# Review of antibody Fv designs against a DUF1798 family protein

Target, a DUF1798 family protein from Bacillaceae: MADVIQTLTSYLHKENEKALRRLEERLQEEGYEPNFFGEVKPYVDEFYPKKDEWQELCKEWIKEEKPKYIAPNQIDSTEENLNNVVLQSFYTDTKVKRFKQMYQANKYVLESILTYKEKGNESI

Starting Fv: VH: QVQLVQSGAEVKKPGASVKVSCKASGYTDISYGIHWVRQAPGQGLEWMGRIFPRTGYAKYAPRLQDRVTMTRDTSTSTVYMELSSLRSEDTAVYYCARLETFSELYWGQGTTVTVSS VL: DVVMTQSPLSLPVTLGQPASISCKSSQSLNHSYRSTQLNWFQQRPGQSPRRLIYWASIRDSGVPDRFSGSGSGTDFTLKISRVEAEDVGVYYCMQNRQTPWTFGQGTRLEIK

A model of the two together, with the target as the first chain:
């Protein structure tokens, strides 16, 4: 049985990594201007529904299964930070230190969930 | 192009239940949530809840959660909203909608539900 | 629940004149960088609602540029620079910052 939380978490982990790469590439481009309707909007149209479903499923999962060291407020913070890093990665006025802090916080929570799900599968 | 086509008008007695269908015609991505919004005659819009067709997971407005159930049938690209223990104040037009921030918004044509004794 | 309060609730306007609708939320709708979770909908008589504005200020596809939105945090405004006959209807603000999603009471725009 495919685990939807594991699938969505893996997707968001990849999106978090893409956001960091995008920011680093954008900061090195001369004359780059973000194109909201041509670039940003199409990108987030795919990202937002998956992020929203992930948030709801994870909070229900935590309520029911009470995984160790993963709390509902961490899910909510990660959702908001993912929004920030994905959006800010398209803009050159981003404060890079704060961006990387949010990126690393996201990475920690996402990898914790993936590790938890993988260990559960291996134990069975 | 996605279109949301709803089932026809319903007339119900108080205490009954109603089940309204919302079929996605054309091809649709199951990752988008489908919302239900109702509008009583001469009144504003009330969000009832959202179902994710991928999983069937639904979240309801707290005011309605004891009476509303949302389900889906992935084989027919259809979602359903069932409202039980109907009262006269449930008389409204019921809309299904895809209301994601960046997706094109699609609204069903509306289903009039009349609750009368 | 986030309470959305619109004013005015009734807005008679002369053709060709500007119109302005206010919406206030009981909580901040700021979410992430530039993504304030405030939307404006138009409902013409007998029709399903249509989104005009999302993220407080971004016009949806096909929305005429006489419509503009502004604001952040808890205070928002929809403006119509020159009202046309086709603009008659009810306008709703709606927040999608948290569930349940909530609408303002609506503003009925009528031609005087």
């Amino acid at each position: 049985m495919a685990d939807v939380i594991q699938t969505l978490t893996s997707y968001l982990h990849k999106e978090n990594e893409k956001a960091l790469r995008r920011l680093e590439e954008r900061l090195q481009e001369e004359g780059y201007e973000p194109n909201f309707f041509g670039e940003v909007k199409p990108y987030v149209d795919e990202f937002y529904p998956k992020k929203d479903e992930w948030q709801e499923l994870c909070k229900e999962w935590i309520k029911e299964e009470k995984p160790k060291y993963i709390a509902p407020n961490q899910i909510d913070s990660t959702e908001e930070n993912l929004n920030n890093v994905v959006l800010q990665s398209f803009y050159t006025d981003t404060k890079v230190k704060r961006f990387k802090q949010m990126y690393q916080a996201n990475k920690y929570v996402l990898e914790s969930i993936l590790t938890y799900k993988e260990k559960g599968n291996e134990s069975i | 192009q996605v279109q949301l086509v709803q089932s026809g008008a319903e007339v119900k007695k108080p205490g009954a239940s109603v089940k309204v269908s919302c079929k996605a015609s054309g091809y649709t991505d199951i990752s988008y949530g489908i919302h239900w919004v109702r509008q009583a005659p001469g009144q504003g819009l009330e969000w009832m809840g959202r179902i994710f067709p991928r999983t069937g997971y639904a979240k309801y407005a707290p005011r309605l959660q004891d009476r509303v159930t949302m389900t889906r049938d992935t084989s027919t690209s259809t979602v359903y909203m069932e409202l039980s223990s109907l009262r006269s104040e449930d008389t409204a037009v019921y809309y299904c909608a895809r209301l994601e921030t960046f997706s094109e918004l699609y609204w069903g044509q509306g289903t009039t539900v009349t609750v009368s004794s | 629940d986030v309470v959305m309060t619109q004013s005015p609730l009734s807005l008679p306007v002369t053709l060709g004149q500007p119109a302005s609708i206010s919406c206030k939320s009981s909580q901040s709708l700021n979410h992430s960088y530039r993504s304030t979770q405030l939307n404006w909908f138009q409902q013409r008589p007998g029709q399903s609602p249509r989104r005009l504005i999302y993220w407080a200020s971004i016009r949806d596809s096909g929305v005429p540029d006489r419509f503009s939105g502004s604001g952040s945090g808890t205070d928002f405004t929809l403006k119509i620079s020159r009202v046309e006959a086709e603009d008659v209807g009810v306008y709703y603000c709606m927040q999608n910052r948290q569930t349940p999603w909530t609408f303002g009471q609506g503003t009925r725009l009528e031609i005087k």

The site is a largely helical, acidic surface. In the starting design, the heavy chain (HC) covers the target from Phe36 to Glu60, including Asp45, Glu53 and Glu56, and reaches Val4. The light chain (LC) covers Glu79 to Asp93 and shares Phe36 and Tyr48 with the HC. Binder residues carry HC or LC, and all others belong to the target. Numbering is sequential along each chain, not by an antibody scheme.

Nothing here is measured in a lab: both the structures and the call on each effect come from computational prediction.

Design 1. The edit is HC F102T, and predicted binding is greatly improved relative to the start. In CDR-H3, HC Phe102 lies against Phe36, Lys41, Val44, Asp45 and Tyr48. Threonine gives up most of that packing, keeps the backbone hydrogen bond to Lys41 and adds a hydrogen bond to Asp45. A small hydroxyl-bearing side chain appears to suit this partly charged spot better than a bulky ring. The edit is carried forward.

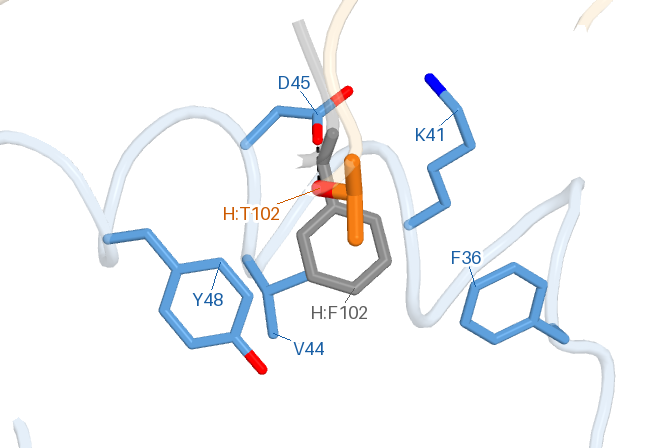
HC F102T, with the old side chain in gray, the new one in orange, and target Phe36, Lys41, Val44, Asp45 and Tyr48 in blue. Each close-up shows one of several predicted models, with close polar atoms joined by dashes; the description keeps to bonds found in a majority of the models.

Design 2. After HC S103G and LC Y54F, the binder is predicted to bind far more loosely than the best design so far. HC Ser103 in CDR-H3 rests on Asp45 and hydrogen-bonds to it through the backbone, while framework LC Tyr54 grazes Phe36, Phe37 and Lys41. Neither replacement holds a stable contact, and the Fv sits differently on the target. Glycine may make the loop too flexible, but its effect cannot be separated from the loss of the tyrosine hydroxyl. Both edits are dropped.

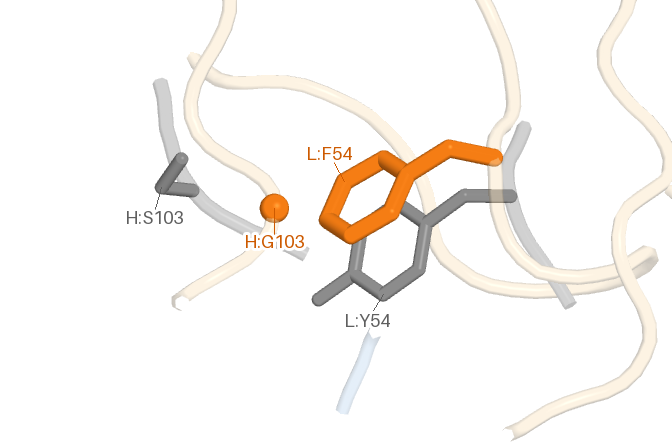
HC S103G and LC Y54F, with the earlier binder overlaid on this design's pose and no target residue near enough to draw.

Design 3. Consider HC S103K with LC S32D. The pair badly hurts predicted binding. HC Lys103 still touches Asp45 but lacks the backbone hydrogen bond, and HC Tyr32 loses its own bond to the Asp45 backbone. In CDR-L1, LC Ser32 hydrogen-bonds to Asn83 and packs against it and Asn84, whereas aspartate only skims these residues and Leu87. The disturbance around Asp45, a new negative charge near Glu80, or both could be responsible. Neither edit is kept.

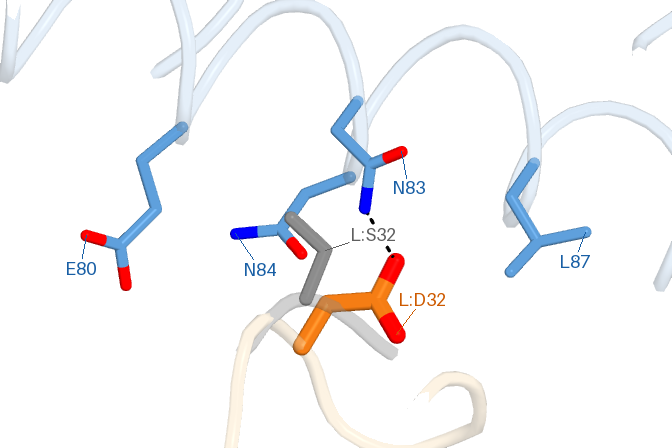
LC S32D with target Glu80, Asn83, Asn84 and Leu87.

Design 4. Predicted binding by the LC Y54W design trails that of the best design so far. Tryptophan turns the glancing contacts of this framework tyrosine into packing against Phe36 and Lys41, but LC Arg97 in CDR-L3 loses its salt bridge to Glu80. The larger ring may shift the light chain enough to cost more than it gains. Tyrosine stays.

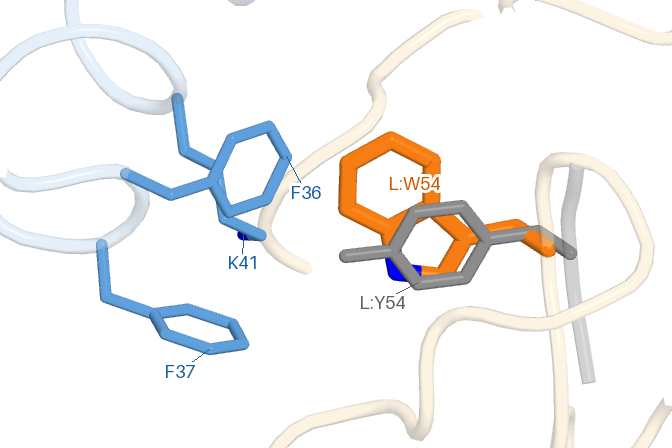
LC Y54W with target Phe36, Phe37 and Lys41.

Design 5. When it comes to HC F52N with HC T55K, modelled binding gets much worse. In CDR-H2, HC Phe52 lies across Asp52, Glu53 and Glu56, and HC Thr55 touches Val4 and hydrogen-bonds to Glu53. The edited Fv cannot be placed reliably, so its contacts are unknown. Losing the ring's broad surface or crowding a long lysine into the threonine's space could each do harm. Both edits are dropped.

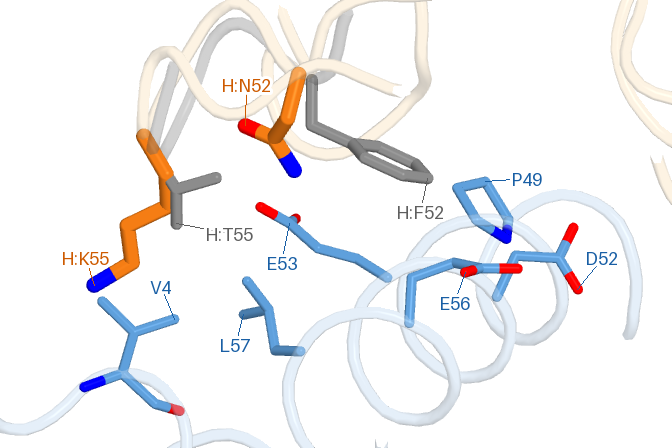
HC F52N and HC T55K overlaid on the earlier design's pose, with target Val4, Pro49, Asp52, Glu53, Glu56 and Leu57.

Design 6. If we introduce HC T102V and LC Y33D, we can expect much looser binding. Before the edits, HC Thr102 hydrogen-bonds to Lys41 and Asp45. LC Tyr33 in CDR-L1 packs against Leu87, Gln88 and Tyr91 and hydrogen-bonds to Asn84 and Asp93. No trustworthy pose emerges afterward. Valine lacks threonine's hydroxyl, and aspartate replaces a ring with a negative charge near Asp93, so either edit could plausibly explain the loss. Neither is kept.

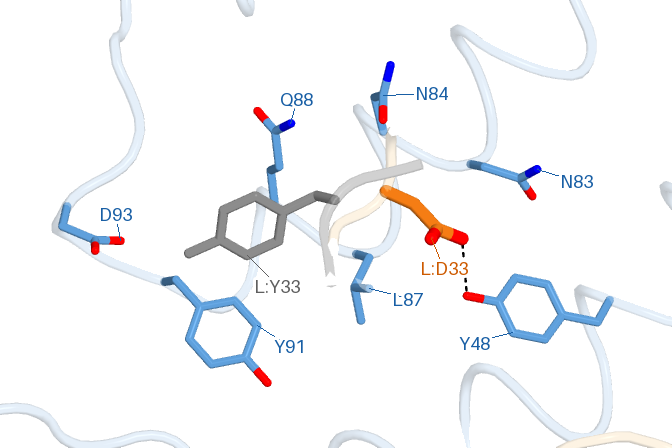
LC Y33D with target Tyr48, Asn83, Asn84, Leu87, Gln88, Tyr91 and Asp93.

Design 7. The edit is LC R34N, and predicted binding is essentially unchanged relative to the best design so far. LC Arg34 in CDR-L1 leans on Tyr91, while asparagine makes no lasting contact. The contacts of HC Phe52 with Asp52 and LC Ile58 with Phe36 also lapse, which suggests that all three contribute little here. Arginine is retained.

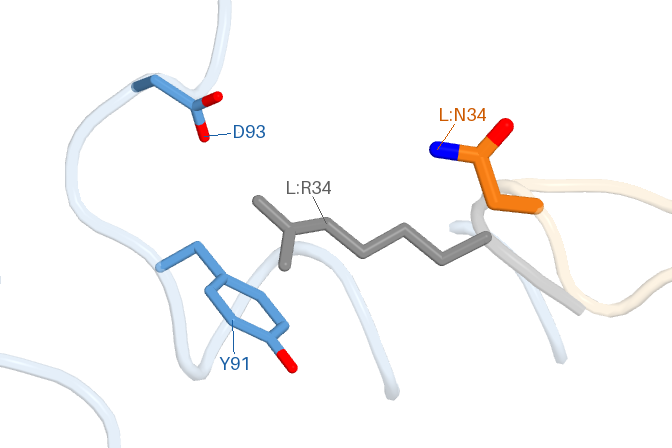
LC R34N with target Tyr91 and Asp93.

Design 8. After HC R54Y, the binder is expected to bind far more loosely. HC Arg54 in CDR-H2 packs against Glu53 and forms a salt bridge with it. With tyrosine, the pose is too uncertain to read contacts from. A neutral ring cannot replace the charge pair, which is a likely reason for the loss on such an acidic helix. The edit is dropped.

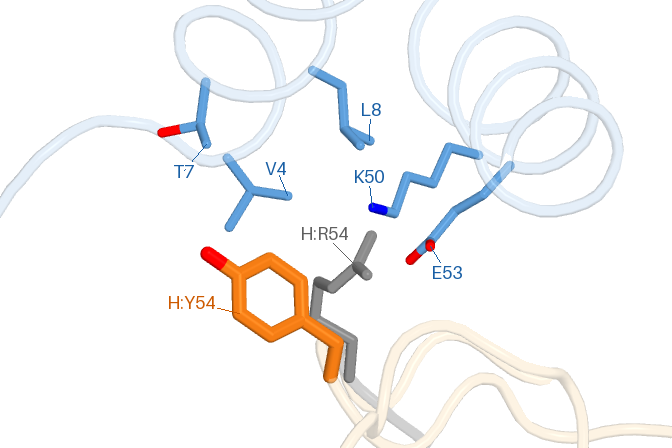
HC R54Y with target Val4, Thr7, Leu8, Lys50 and Glu53.

Design 9. Consider LC S35L. It hurts predicted binding. LC Ser35 in CDR-L1 hydrogen-bonds to Asn83, and leucine trades that bond for packing against Tyr48, Asn83 and Leu87. Packing against Asn84 passes from LC Ser32 to LC Tyr33, HC Phe52 leaves Glu56, and the LC Arg97 salt bridge to Glu80 breaks. The added hydrophobic contact apparently does not repay the lost polar ones. Serine stays.

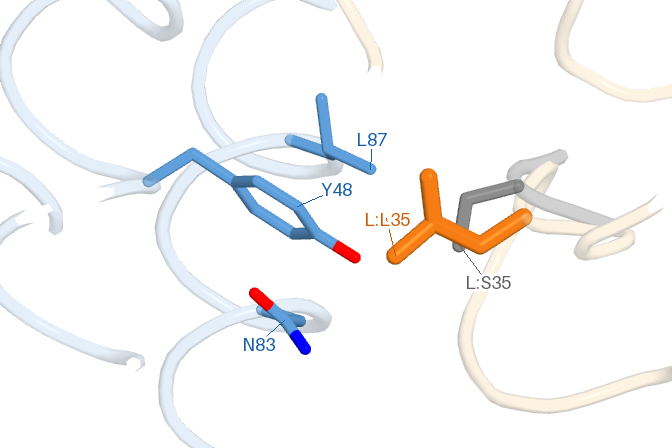
LC S35L with target Tyr48, Asn83 and Leu87.

Design 10. Predicted binding by the HC T55S design surpasses that of the best design so far. HC Thr55 touches Val4 and hydrogen-bonds to Glu53. Serine keeps that bond, adds a backbone hydrogen bond to Glu53 and packs against Leu57, while neighboring HC Arg54 gains contact with Val4. Removing the methyl group probably lets CDR-H2 settle closer to the helix. The edit is carried forward with HC F102T.

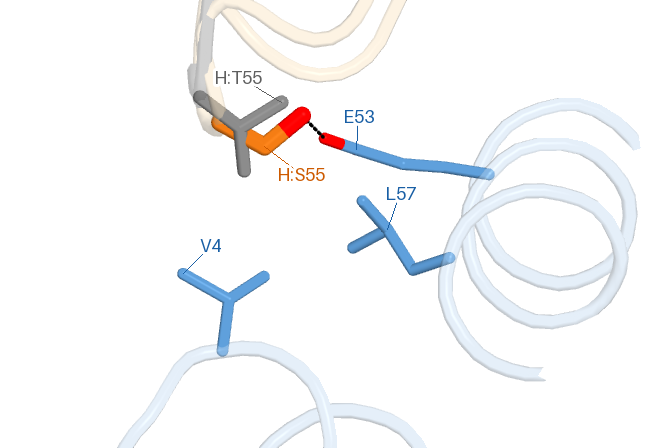
HC T55S with target Val4, Glu53 and Leu57.

Design 11. When it comes to HC L105V with LC Q37D, modelled binding gets better. Neither position, in CDR-H3 and CDR-L1 respectively, makes a stable target contact before or after. Elsewhere, LC Tyr33 takes over packing against Asn84 from LC Ser32, and LC Ile58 leaves Phe36. These contacts do not explain the gain. An indirect effect on loop shape is possible, and neither edit can be credited alone. Both are carried forward.

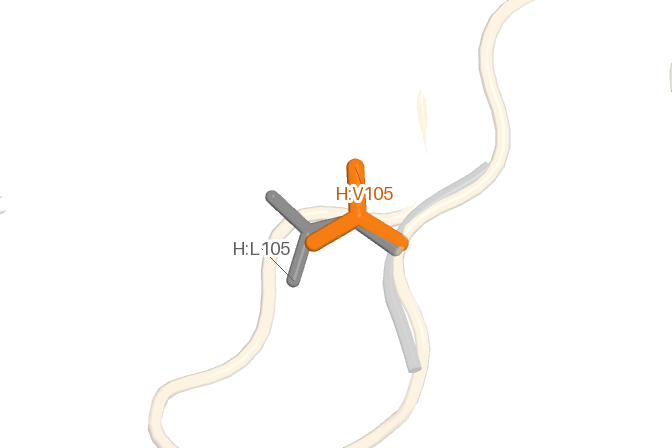
HC L105V, with no target residue near enough to draw.

Design 12. If we introduce HC Y32R and HC R54Y, we can expect looser binding. In CDR-H1, HC Arg32 preserves the tyrosine's contacts with Pro49 and the Asp45 backbone and adds a salt bridge to Glu46. HC Tyr54 packs against Lys50 and Glu53 and makes a backbone hydrogen bond to Glu53, but loses the arginine's salt bridge and its Val4 contact. Among other shifts, HC Arg50 loses its salt bridge to Glu56 and HC Tyr57 gains a hydrogen bond to Glu60. Together with design 8, this suggests that the CDR-H2 charge pairs are hard to replace. Neither edit is kept.

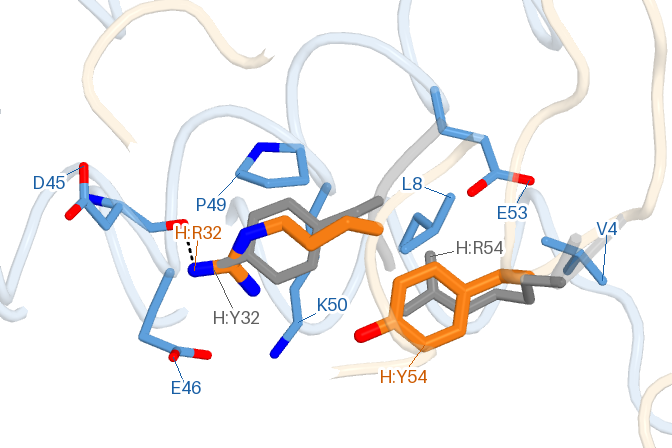
HC R54Y and HC Y32R with target Val4, Leu8, Asp45, Glu46, Pro49, Lys50 and Glu53.

Design 13. The edit is LC R97N, and predicted binding is about the same as for the best design so far. Although LC Arg97 pairs with Glu80 in the starting design, it has no persistent target contact by this stage, and asparagine makes none either. There seems to be little left to lose at this position. Arginine is retained.

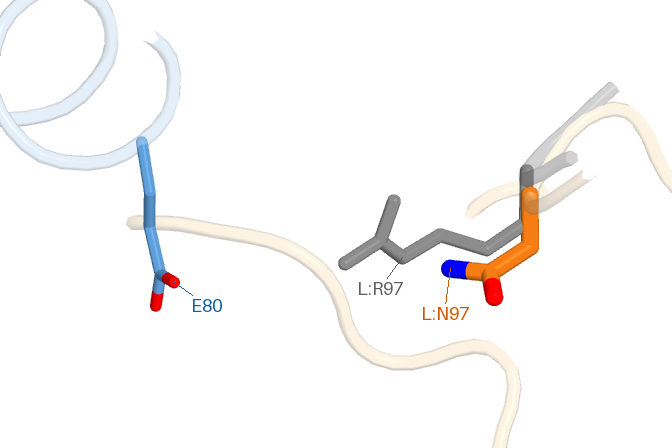
LC R97N with target Glu80.

Design 14. After LC S32Q, the binder is predicted to bind much as before. LC Ser32 now only brushes Glu80, Asn83 and Asn84. Glutamine makes a backbone hydrogen bond to Glu80 and both packs against and hydrogen-bonds to Asn84. Some packing is gained at Phe36 and Asp93, but LC His31 loses its bond to Glu79, LC Tyr33 its backbone bond to Asn84, and HC Phe52 its contact with Glu56. The gains and losses appear to cancel, and serine stays.

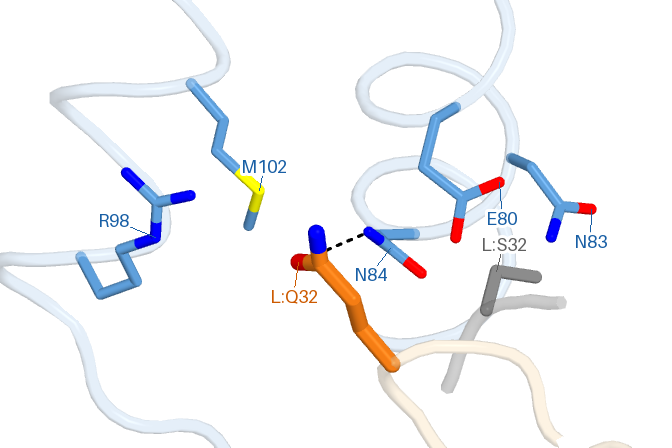
LC S32Q with target Glu80, Asn83, Asn84, Arg98 and Met102.

The best design overall is design 11, which carries HC F102T, HC T55S, HC L105V and LC Q37D. Its interface is modelled with confidence, and it is predicted to bind far better than the start.

Final Fv: VH: QVQLVQSGAEVKKPGASVKVSCKASGYTDISYGIHWVRQAPGQGLEWMGRIFPRSGYAKYAPRLQDRVTMTRDTSTSTVYMELSSLRSEDTAVYYCARLETTSEVYWGQGTTVTVSS VL: DVVMTQSPLSLPVTLGQPASISCKSSQSLNHSYRSTDLNWFQQRPGQSPRRLIYWASIRDSGVPDRFSGSGSGTDFTLKISRVEAEDVGVYYCMQNRQTPWTFGQGTRLEIK

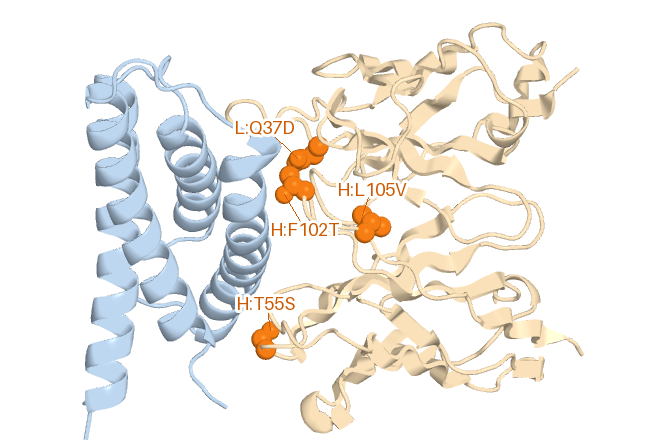
The whole final complex, with the target in pale blue, the binder in pale orange and the side chains that differ from the start as orange spheres.

Against this target, the predictions favor small hydroxyl side chains facing the acidic helix: threonine at HC 102 for Asp45 and serine at HC 55 for Glu53. They also favor arginine at HC 54 for Glu53, while HC Arg50 and HC Lys59 pair with Glu56 in the model. On the light chain, they favor a small polar residue at LC 35 and tyrosine over tryptophan at LC 54. HC Ser103 and the aromatic rings of HC Phe52 and LC Tyr33 look worth keeping, although each is changed only alongside another edit. HC Val105 and LC Asp37 are favored as a pair, and there is room for asparagine at LC 34 or LC 97, or glutamine at LC 32.

The predictions argue against removing the positive charge at HC 54 and against larger hydrophobic side chains at HC 102, LC 35 or LC 54, where extra packing comes at the expense of hydrogen bonds or salt bridges.